A helical minibinder against CheW

The site on CheW, a chemotaxis protein from Vibrionaceae, is built largely of strands, with aliphatic side chains lying among charged groups and exposed backbone. A binder has to cover the greasy parts while compensating any polar group that it strips of water. We followed an 81-residue minibinder through rounds of mutation, comparing each variant with the parent sequence, meaning the best design up to that point. All structures and outcomes were computed, and none came from an assay.

Target sequence: MSEQALAVAENKDEMVNGEDRLKGSDFLSFDLAHELYGVDIQTVEEIRVWESPTLIPRAPEFILGVINLRGMIVPIMDLRVRFDIGKVEYLPTTVVLILKAGENAGNRMMGIVVDAVSDVIDMGDNSLIPPIGDSVVMPFVSGLLNVDAQVMSLLDVDALLDIDNLVH

Starting binder: PRPYRSAKQAALKVTFLVFRKKIKNMTSDEAIKKANELLRQAKKDGVSASDVMREFADVYKFLGGKDKKEFLRAFFEVFRQ

Predicted complex (target, then binder):
């Protein structure tokens, strides 16, 4: 078998696998401040029932505290406080999503507080719509997706968890 | 989509759904370790053994014979009264 034929075969396999992963993307949908958001399911490490975390002195207001997740200290962030959206309240549906950023973003783990979790949404044949608007959240929205009669804003977890620049 | 009406039900159902979606990319050791972590958390949350098994059923079908035995052993150890 020639080297050229082998190289072509390997390229085709890589392209097909890459396209299959994009088409098979799943998103965990959730409510936050009466809007529908989603995150890539691959970034979700764990879903926890809301419990008040351990407070940290002098943390930014939107960092509610930390939890001990099997020996790792994980900060808990309230996006309602960070983005000044909606009313901060804790409901019977409130959960914490433990998210993990990608390797290129430092493999950070952080919990976010959400008002309620819905189901997993398959990308399917849908196309992402570019974000529209100028809200505080829009820089962290990688795209919009129509889900039934609702619009879901997809959050860029790597950008969302990159809070080093928020120490002001 | 319709949100779950309680945090406990959401945590249970969605946690195992996420596990099911990720298990195809795990080694047997990784899958069993994660399963044990999820079982212990569900028990800590006060979830019944029957509810846990109901949600795990689809994940259980993906496990190989050896992993099925290990998972059942872990399940009964965690939910032993």
């Amino acid at each position: 078998m020639s080297e050229q034929a082998l190289a072509v075969a390997e390229n085709k396999d890589e392209m097909v696998n890459g396209e299959d992963r994009l088409k098979g993307s799943d998103f965990l949908s959730f409510d936050l401040a009466h809007e529908l958001y989603g995150v890539d399911i691959q970034t979700v490490e764990e879903i926890r029932v809301w419990e008040s975390p351990t407070l940290i002195p002098r943390a930014p207001e939107f960092i509610l505290g930390v939890i001990n997740l099997r020996g790792m200290i994980v900060p808990i962030m309230d996006l309602r406080v960070r983005f000044d959206i909606g009313k901060v309240e804790y409901l019977p549906t409130t959960v914490v999503l433990i998210l993990k950023a990608g390797e290129n973003a430092g493999n950070r783990m952080m919990g976010i507080v959400v008002d309620a979790v819905s189901d997993v949404i398959d990308m399917g044949d849908n196309s992402l719509i570019p974000p529209i608007g100028d809200s505080v959240v829009m820089p962290f929205v990688s795209g919009l997706l129509n889900v039934d009669a609702q619009v879901m804003s997809l959050l860029d977890v790597d950008a969302l968890l990159d809070i080093d620049n928020l120490v002001h | 989509p319709r949100p779950y009406r309680s945090a406990k039900q959401a945590a249970l159902k969605v946690t195992f759904l996420v596990f099911r979606k990720k298990i195809k990319n795990m080694t047997s050791d990784e899958a069993i370790k994660k399963a044990n972590e999820l079982l212990r958390q569900a028990k800590k949350d006060g979830v019944s053994a029957s509810d846990v098994m109901r949600e795990f059923a689809d994940v259980y079908k993906f496990l190989g014979g050896k992993d099925k035995k290990e998972f059942l052993r872990a399940f009964f150890e965690v939910f032993r009264q």

In the starting model, the binder's first helix lay across target Ile41, Ile47, Val117 and Val120. Its N-terminal loop paired with the backbone of target Val117, and its second helix reached target Glu45, Arg48 and Arg70.

Round 1 changed Leu12 to Val, Val14 to Gln and Thr15 to Ser in the binder's first helix. Val14 had rested on target Leu28, Ile47 and Val117, Thr15 had hydrogen-bonded to the Ile47 backbone, and Leu12 had no regular partner. The swap left a weaker predicted binder. It docked differently, with none of the new residues engaged, plausibly because a polar amide suited the hydrophobic patch poorly.

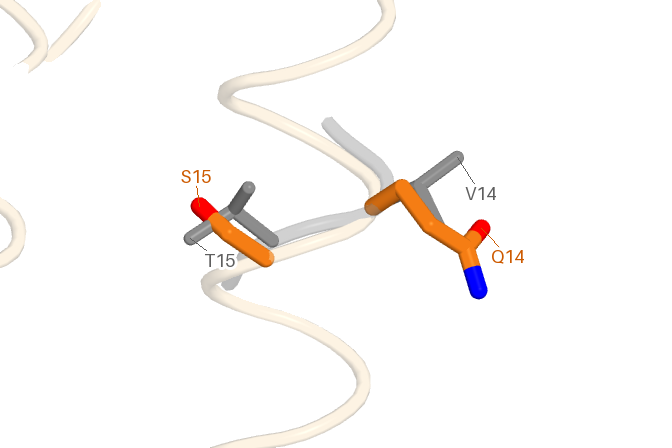
Val14 to Gln and Thr15 to Ser, with the old binder laid onto the new pose; old side chains are gray, new ones orange, and target residues blue when near enough to draw. Only one of the repeated predictions is pictured each time, with dashes for its possible hydrogen bonds; the discussion ignores those that don't recur across predictions.

Round 2 changed Val14 to Ile, Leu17 to Lys and Glu37 to Asn. Val14 had occupied that same patch, Leu17 had touched target Val120, and Glu37 had formed a salt bridge with target Arg70. The variant was predicted to enhance affinity and became the parent sequence. Ile14 met target Ile47, Val117 and Asp119, Lys17 kept Val120 while pairing with Asp119, and Asn37 stayed against Arg70. The new salt bridge and larger hydrophobe may have outweighed losing the old bridge and several contacts of binder Pro1.

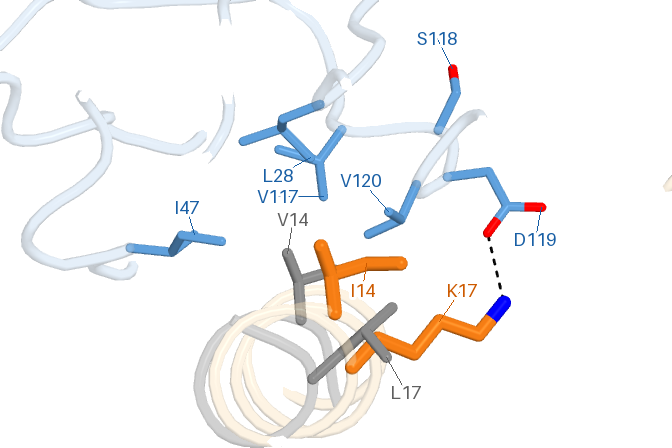
Val14 to Ile and Leu17 to Lys, with target Leu28, Ile47, Val117, Asp119 and Val120.

Round 3 changed Lys21 to Arg, where the lysine had leaned on target Ile41 and paired with Asp26. Against the parent sequence, this was modelled as the weaker binder. Arginine kept both partners and added target Val120, so the contacts did not explain the loss.

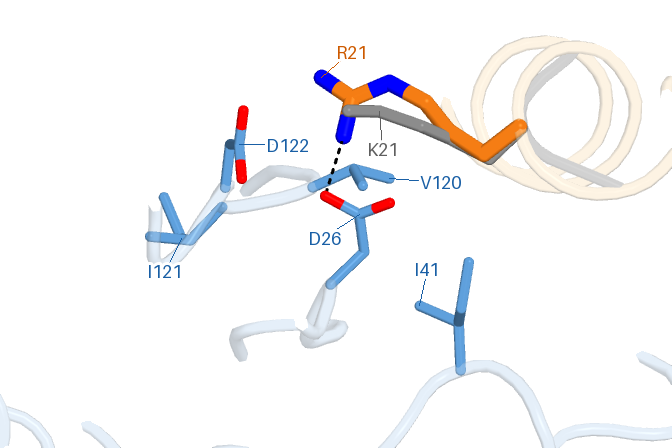
Lys21 to Arg near target Asp26, Ile41 and Val120, with the old binder laid onto the new pose.

Round 4 changed Lys8 to Arg, Ile14 to Leu, Lys21 to Phe and Lys22 to Leu. On the target, Lys8 had grazed Val49, Ile14 had covered Ile47, Lys21 had paired with Asp26, and Lys22 had hydrogen-bonded to the Ile41 and Val44 backbone. The variant fell far short of the parent sequence in the prediction. The pose shifted, Leu14 lost Ile47, and the salt bridge and both hydrogen bonds disappeared. Nonpolar replacements for the lysines probably left polar target groups unsatisfied.

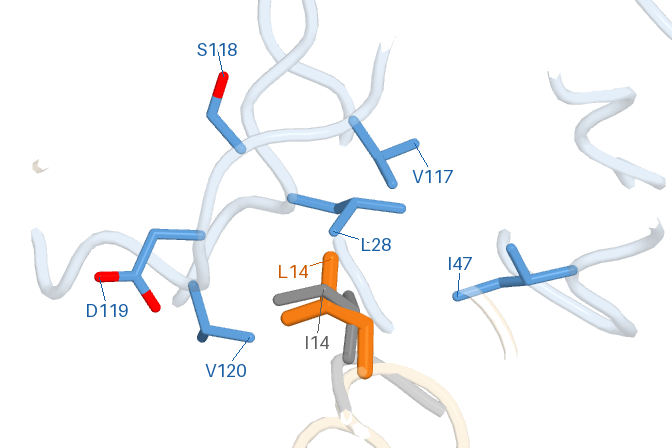
Ile14 to Leu, with target Leu28, Ile47, Val117 and Asp119.

Round 5 changed Lys34 to His and Leu38 to Ile in the second helix, and Gly65 to Lys in the fourth. Only Lys34 had held the target, through the Glu45 backbone. Predicted binding stayed about steady, and the parent sequence was retained. His34 merely brushed Glu45, suggesting that the hydrogen bond had contributed little.

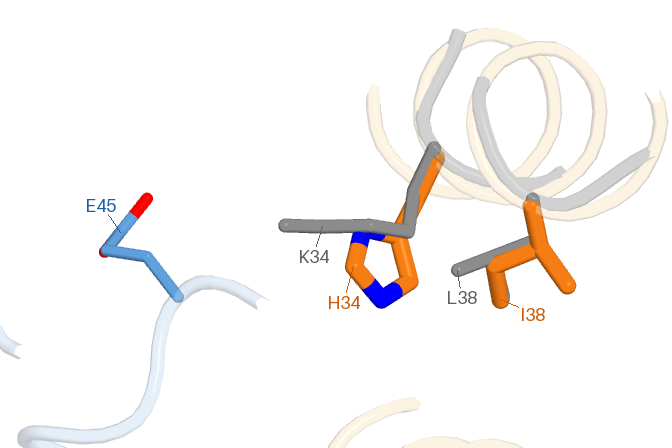
Lys34 to His and Leu38 to Ile, with target Glu45.

Round 6 changed Tyr4 to His, Lys17 to Leu, Asn37 to Leu and Gln41 to Leu. Tyr4 had skimmed target Thr93, Lys17 had paired with Asp119, Asn37 had touched Arg70, and Gln41 had hydrogen-bonded to Arg48. Together these greatly weakened the modelled interaction. No reliable pose emerged, perhaps because leucines now faced charged target residues.

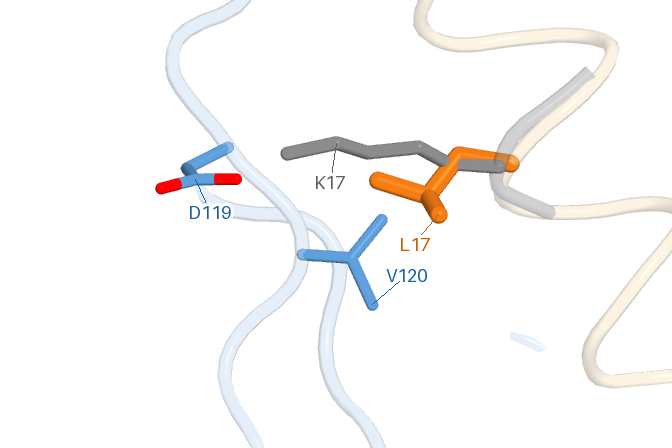
Lys17 to Leu, with target Asp119 and Val120.

Round 7 changed Thr15 to Ser alone, at a position by then only lightly touching target Ile47. This gave a stronger predicted binder and was carried forward. Serine made the same marginal contact, leaving the gain unexplained, though it now seemed an unlikely culprit in round 1.

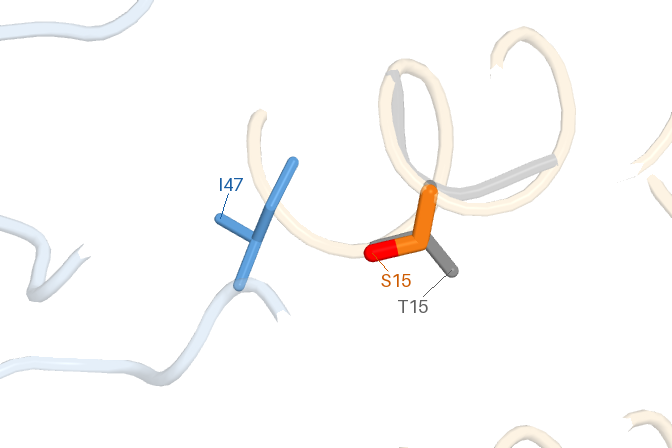
Thr15 to Ser beside target Ile47.

Round 8 changed Tyr4 to Asp, Ala7 to Leu, Ser15 to Glu and Lys44 to Arg. Ala7 had nestled against target Val49 and Thr93, with a backbone hydrogen bond to Pro92. Binder Tyr4 and Ser15 had made glancing contacts, and Lys44 had sat near target Arg48. The set was predicted to lower affinity sharply. The binder could not be placed with confidence, and either crowding at position 7 or the added acids could have contributed.

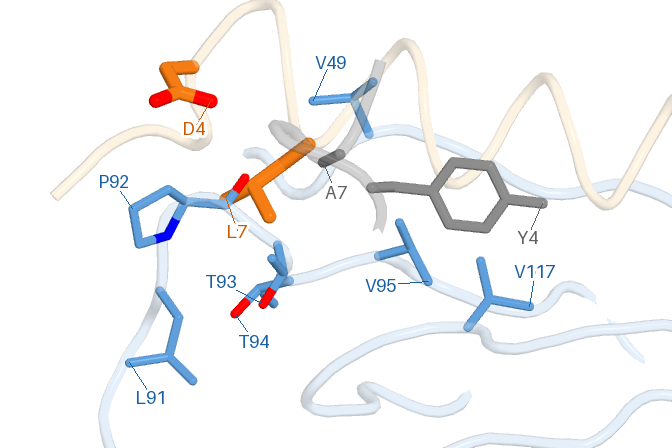
Ala7 to Leu and Tyr4 to Asp, laid onto the earlier pose, with target Val49, Pro92, Thr93 and Val117.

Round 9 changed Lys8 to His, where the lysine had just reached target Val49. The variant was expected to bind more weakly than the parent sequence. His8 settled onto Val49, but binder Ala7 lost its hold on target Val49, Pro92 and Thr93, apparently a poor trade.

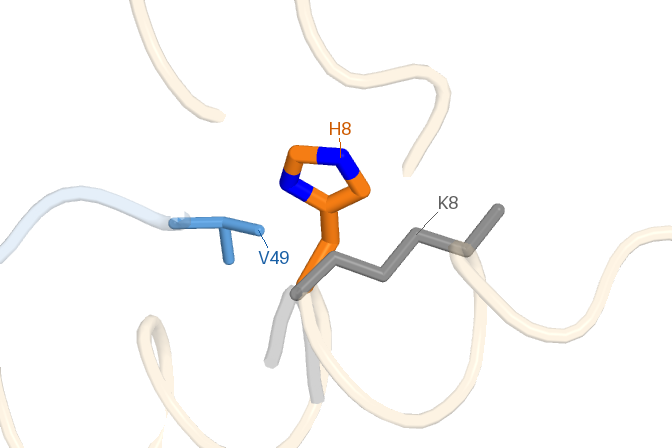
Lys8 to His beside target Val49.

Round 10 changed Ile14 to Gln, replacing the side chain that lay against target Ile47, Val117 and Asp119. With glutamine in place, the modelled binder greatly underperformed the parent sequence. It adopted another pose with Gln14 disengaged, echoing round 1 and suggesting that this position needed a hydrophobe.

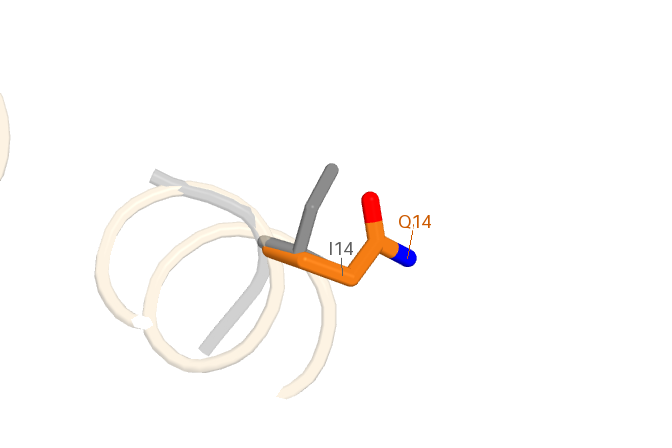
Ile14 to Gln, with the old binder laid onto the new pose and no target residue near enough to draw.

Round 11 changed Ala7 to Glu, Lys21 to Glu and Asp45 to Gln. Ala7 and Asp45 had both touched target Val49, and Lys21 had paired with target Asp26. Predicted binding worsened severely, with no dependable pose. Glu21 would likely have repelled Asp26, and Glu7 may have forced a charge into a snug site.

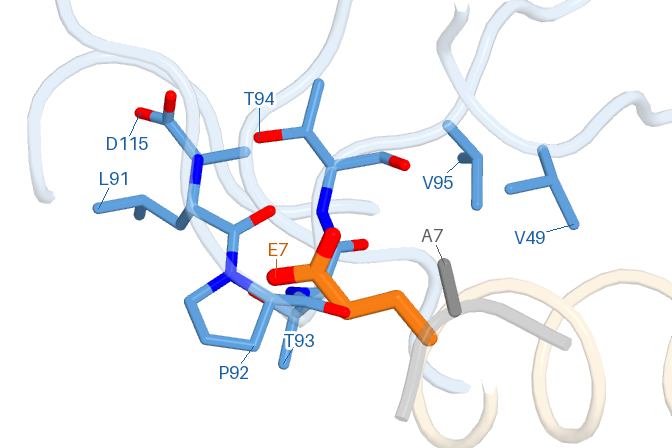
Ala7 to Glu, laid onto the earlier pose, with target Val49, Pro92, Thr93 and Asp115.

Round 12 changed Arg5 to Lys, Ala11 to Val, Phe19 to Leu and Ala57 to Arg. Only Ala11 had a consistent partner, target Ile47. The mutations strengthened the computed interaction, and all entered the parent sequence. Val11 reached target Ile47, Arg48, Val49 and Val95, while Lys5 grazed Pro92 and Thr93. Binder Pro1 gained target Leu36, Ser118 and Val147, although Ile14 lost Val117. Fuller packing by valine was the likeliest cause, but it was not tested alone.

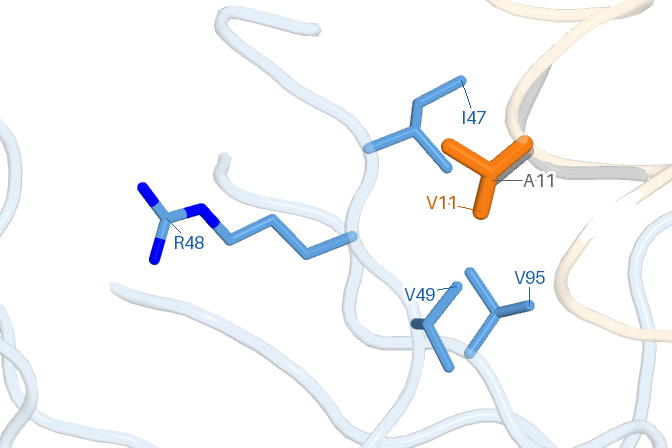
Ala11 to Val, with target Ile47, Arg48, Val49 and Val95.

Round 13 changed Ser6 to Arg in the N-terminal loop, where serine had brushed target Pro92 and Thr93. The swap made for a weaker predicted binder. Arg6 found no lasting partner and the pose shifted. Binder Pro1 lost its recent gains, which new contacts elsewhere apparently did not repay.

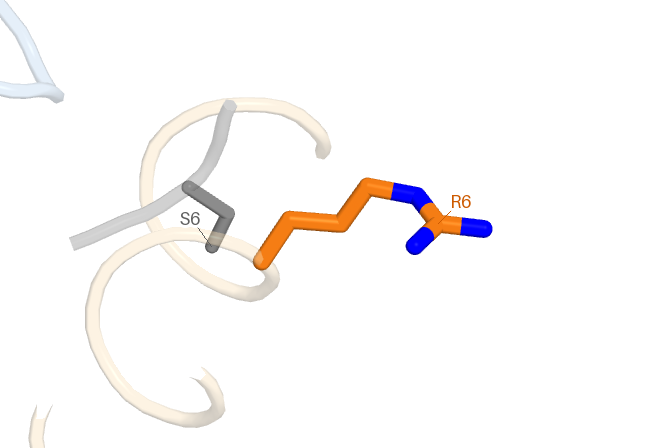
Ser6 to Arg, with the old binder laid onto the new pose and no target residue within drawing range.

Round 14 changed Ala7, Val11 and Lys22 each to Tyr, and Asn37 to Gln. Ala7 and Val11 had fitted around target Val49, Lys22 had bonded to the Ile41 and Val44 backbone, and Asn37 had met Arg70. The variant was computed to be strongly affinity-lowering. It had no trustworthy pose, plausibly because the rings were too bulky for the helix to seat.

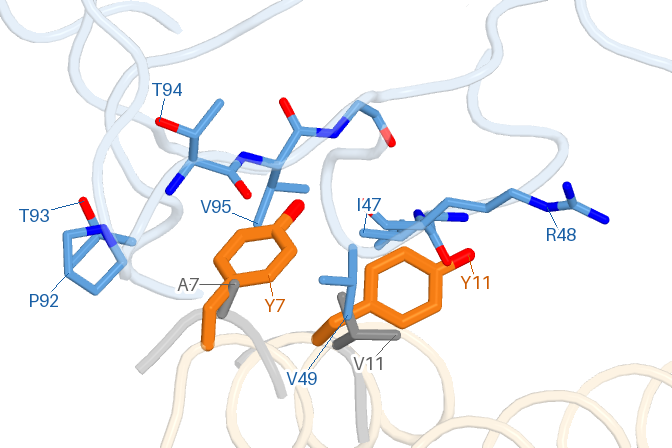
Ala7 to Tyr and Val11 to Tyr, laid onto the earlier pose, with target Ile47, Val49, Pro92 and Val95.

Round 15 changed Lys21 to Arg in the newer background, where lysine touched target Asp26, Ile41 and Val120. The variant was predicted to bind about as well as the parent sequence, which stayed. Arginine preserved those contacts and the salt bridge, consistent with a conservative exchange, though binder Pro1 lost contacts.

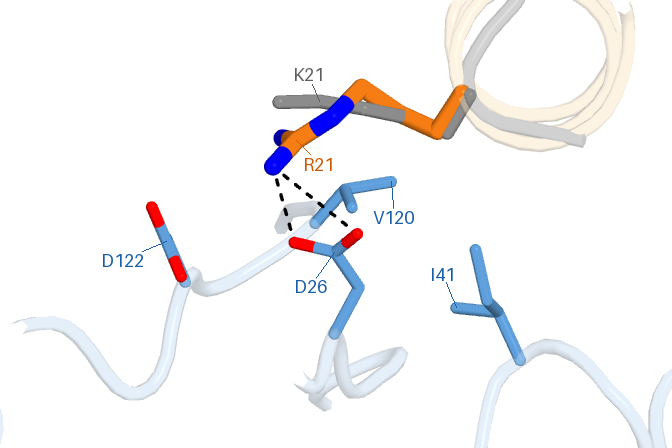
Lys21 to Arg, with target Asp26, Ile41, Val120 and Asp122.

Round 16 changed Pro1 to Ser, Ala7 to His, Ala10 to Arg and Lys21 to His. Pro1 had lain on target Leu36, Ser118, Ile121 and Val147, Ala7 beside Pro92, Ala10 loosely by Val117, and Lys21 against Asp26. The variant underperformed the parent sequence in the model. His7, Arg10 and His21 all made hydrogen bonds, but Ser1 disengaged, the Asp26 salt bridge went, and binder Tyr4 lost its backbone pairing with target Val117. Those losses presumably dominated.

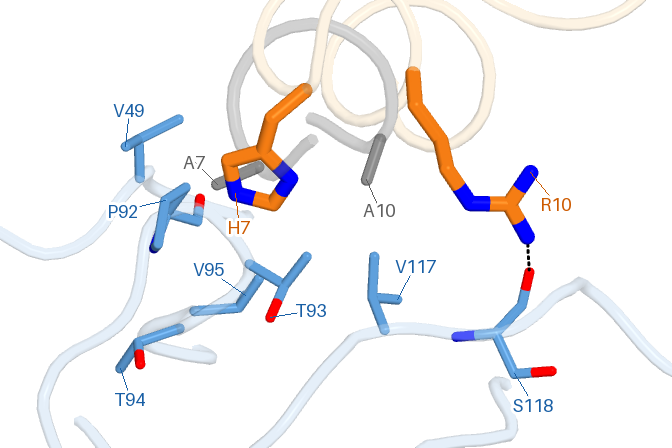
Ala7 to His and Ala10 to Arg, with target Val49, Pro92, Thr93, Val117 and Ser118.

Round 17 changed Lys8 to His, Lys21 to Arg and Lys22 to Arg. These lysines had respectively grazed target Val49, paired with Asp26, and bonded to the Ile41 and Val44 backbone. Predicted binding worsened. Arg21 added a salt bridge to target Asp122, but Arg22 lost the Ile41 hydrogen bond and binder Pro1 loosened. His8, again on Val49 and already unfavorable alone, may have shared the blame.

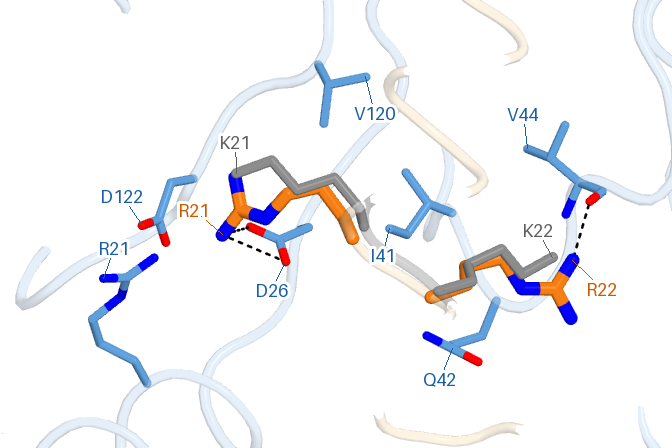
Lys21 to Arg and Lys22 to Arg, with target Asp26, Ile41, Gln42, Val44 and Asp122.

The best design came from round 12 and was predicted to bind far better than the start. It carried Arg5 to Lys, Ala11 to Val, Val14 to Ile, Thr15 to Ser, Leu17 to Lys, Phe19 to Leu, Glu37 to Asn and Ala57 to Arg.

Final binder: PRPYKSAKQAVLKISFKVLRKKIKNMTSDEAIKKANNLLRQAKKDGVSASDVMREFRDVYKFLGGKDKKEFLRAFFEVFRQ

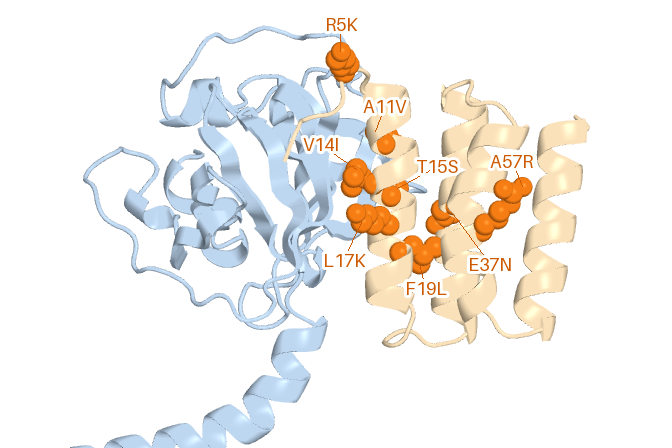
The final complex, with the target pale blue, the binder pale orange and side chains that differ from the start as orange spheres.

The predictions favored a helix presenting compact nonpolar side chains to the region around target Ile47 and Val49: alanine at binder position 7, valine at 11 and isoleucine at 14, with serine alongside at 15. Further along, they favored lysines at 17 and 21 for target Asp119 and Asp26, and at 22 for the Ile41 and Val44 backbone. In the loop, binder Pro1 supplied packing and Tyr4 a backbone hydrogen bond.

Single mutations argued against glutamine at 14, histidine at 8 and arginine at 6, and showed no benefit from arginine at 21. Combined mutations suggested, less directly, avoiding bulk at 7, an aromatic ring at 11, and loss of the positive charges at 17, 21 and 22.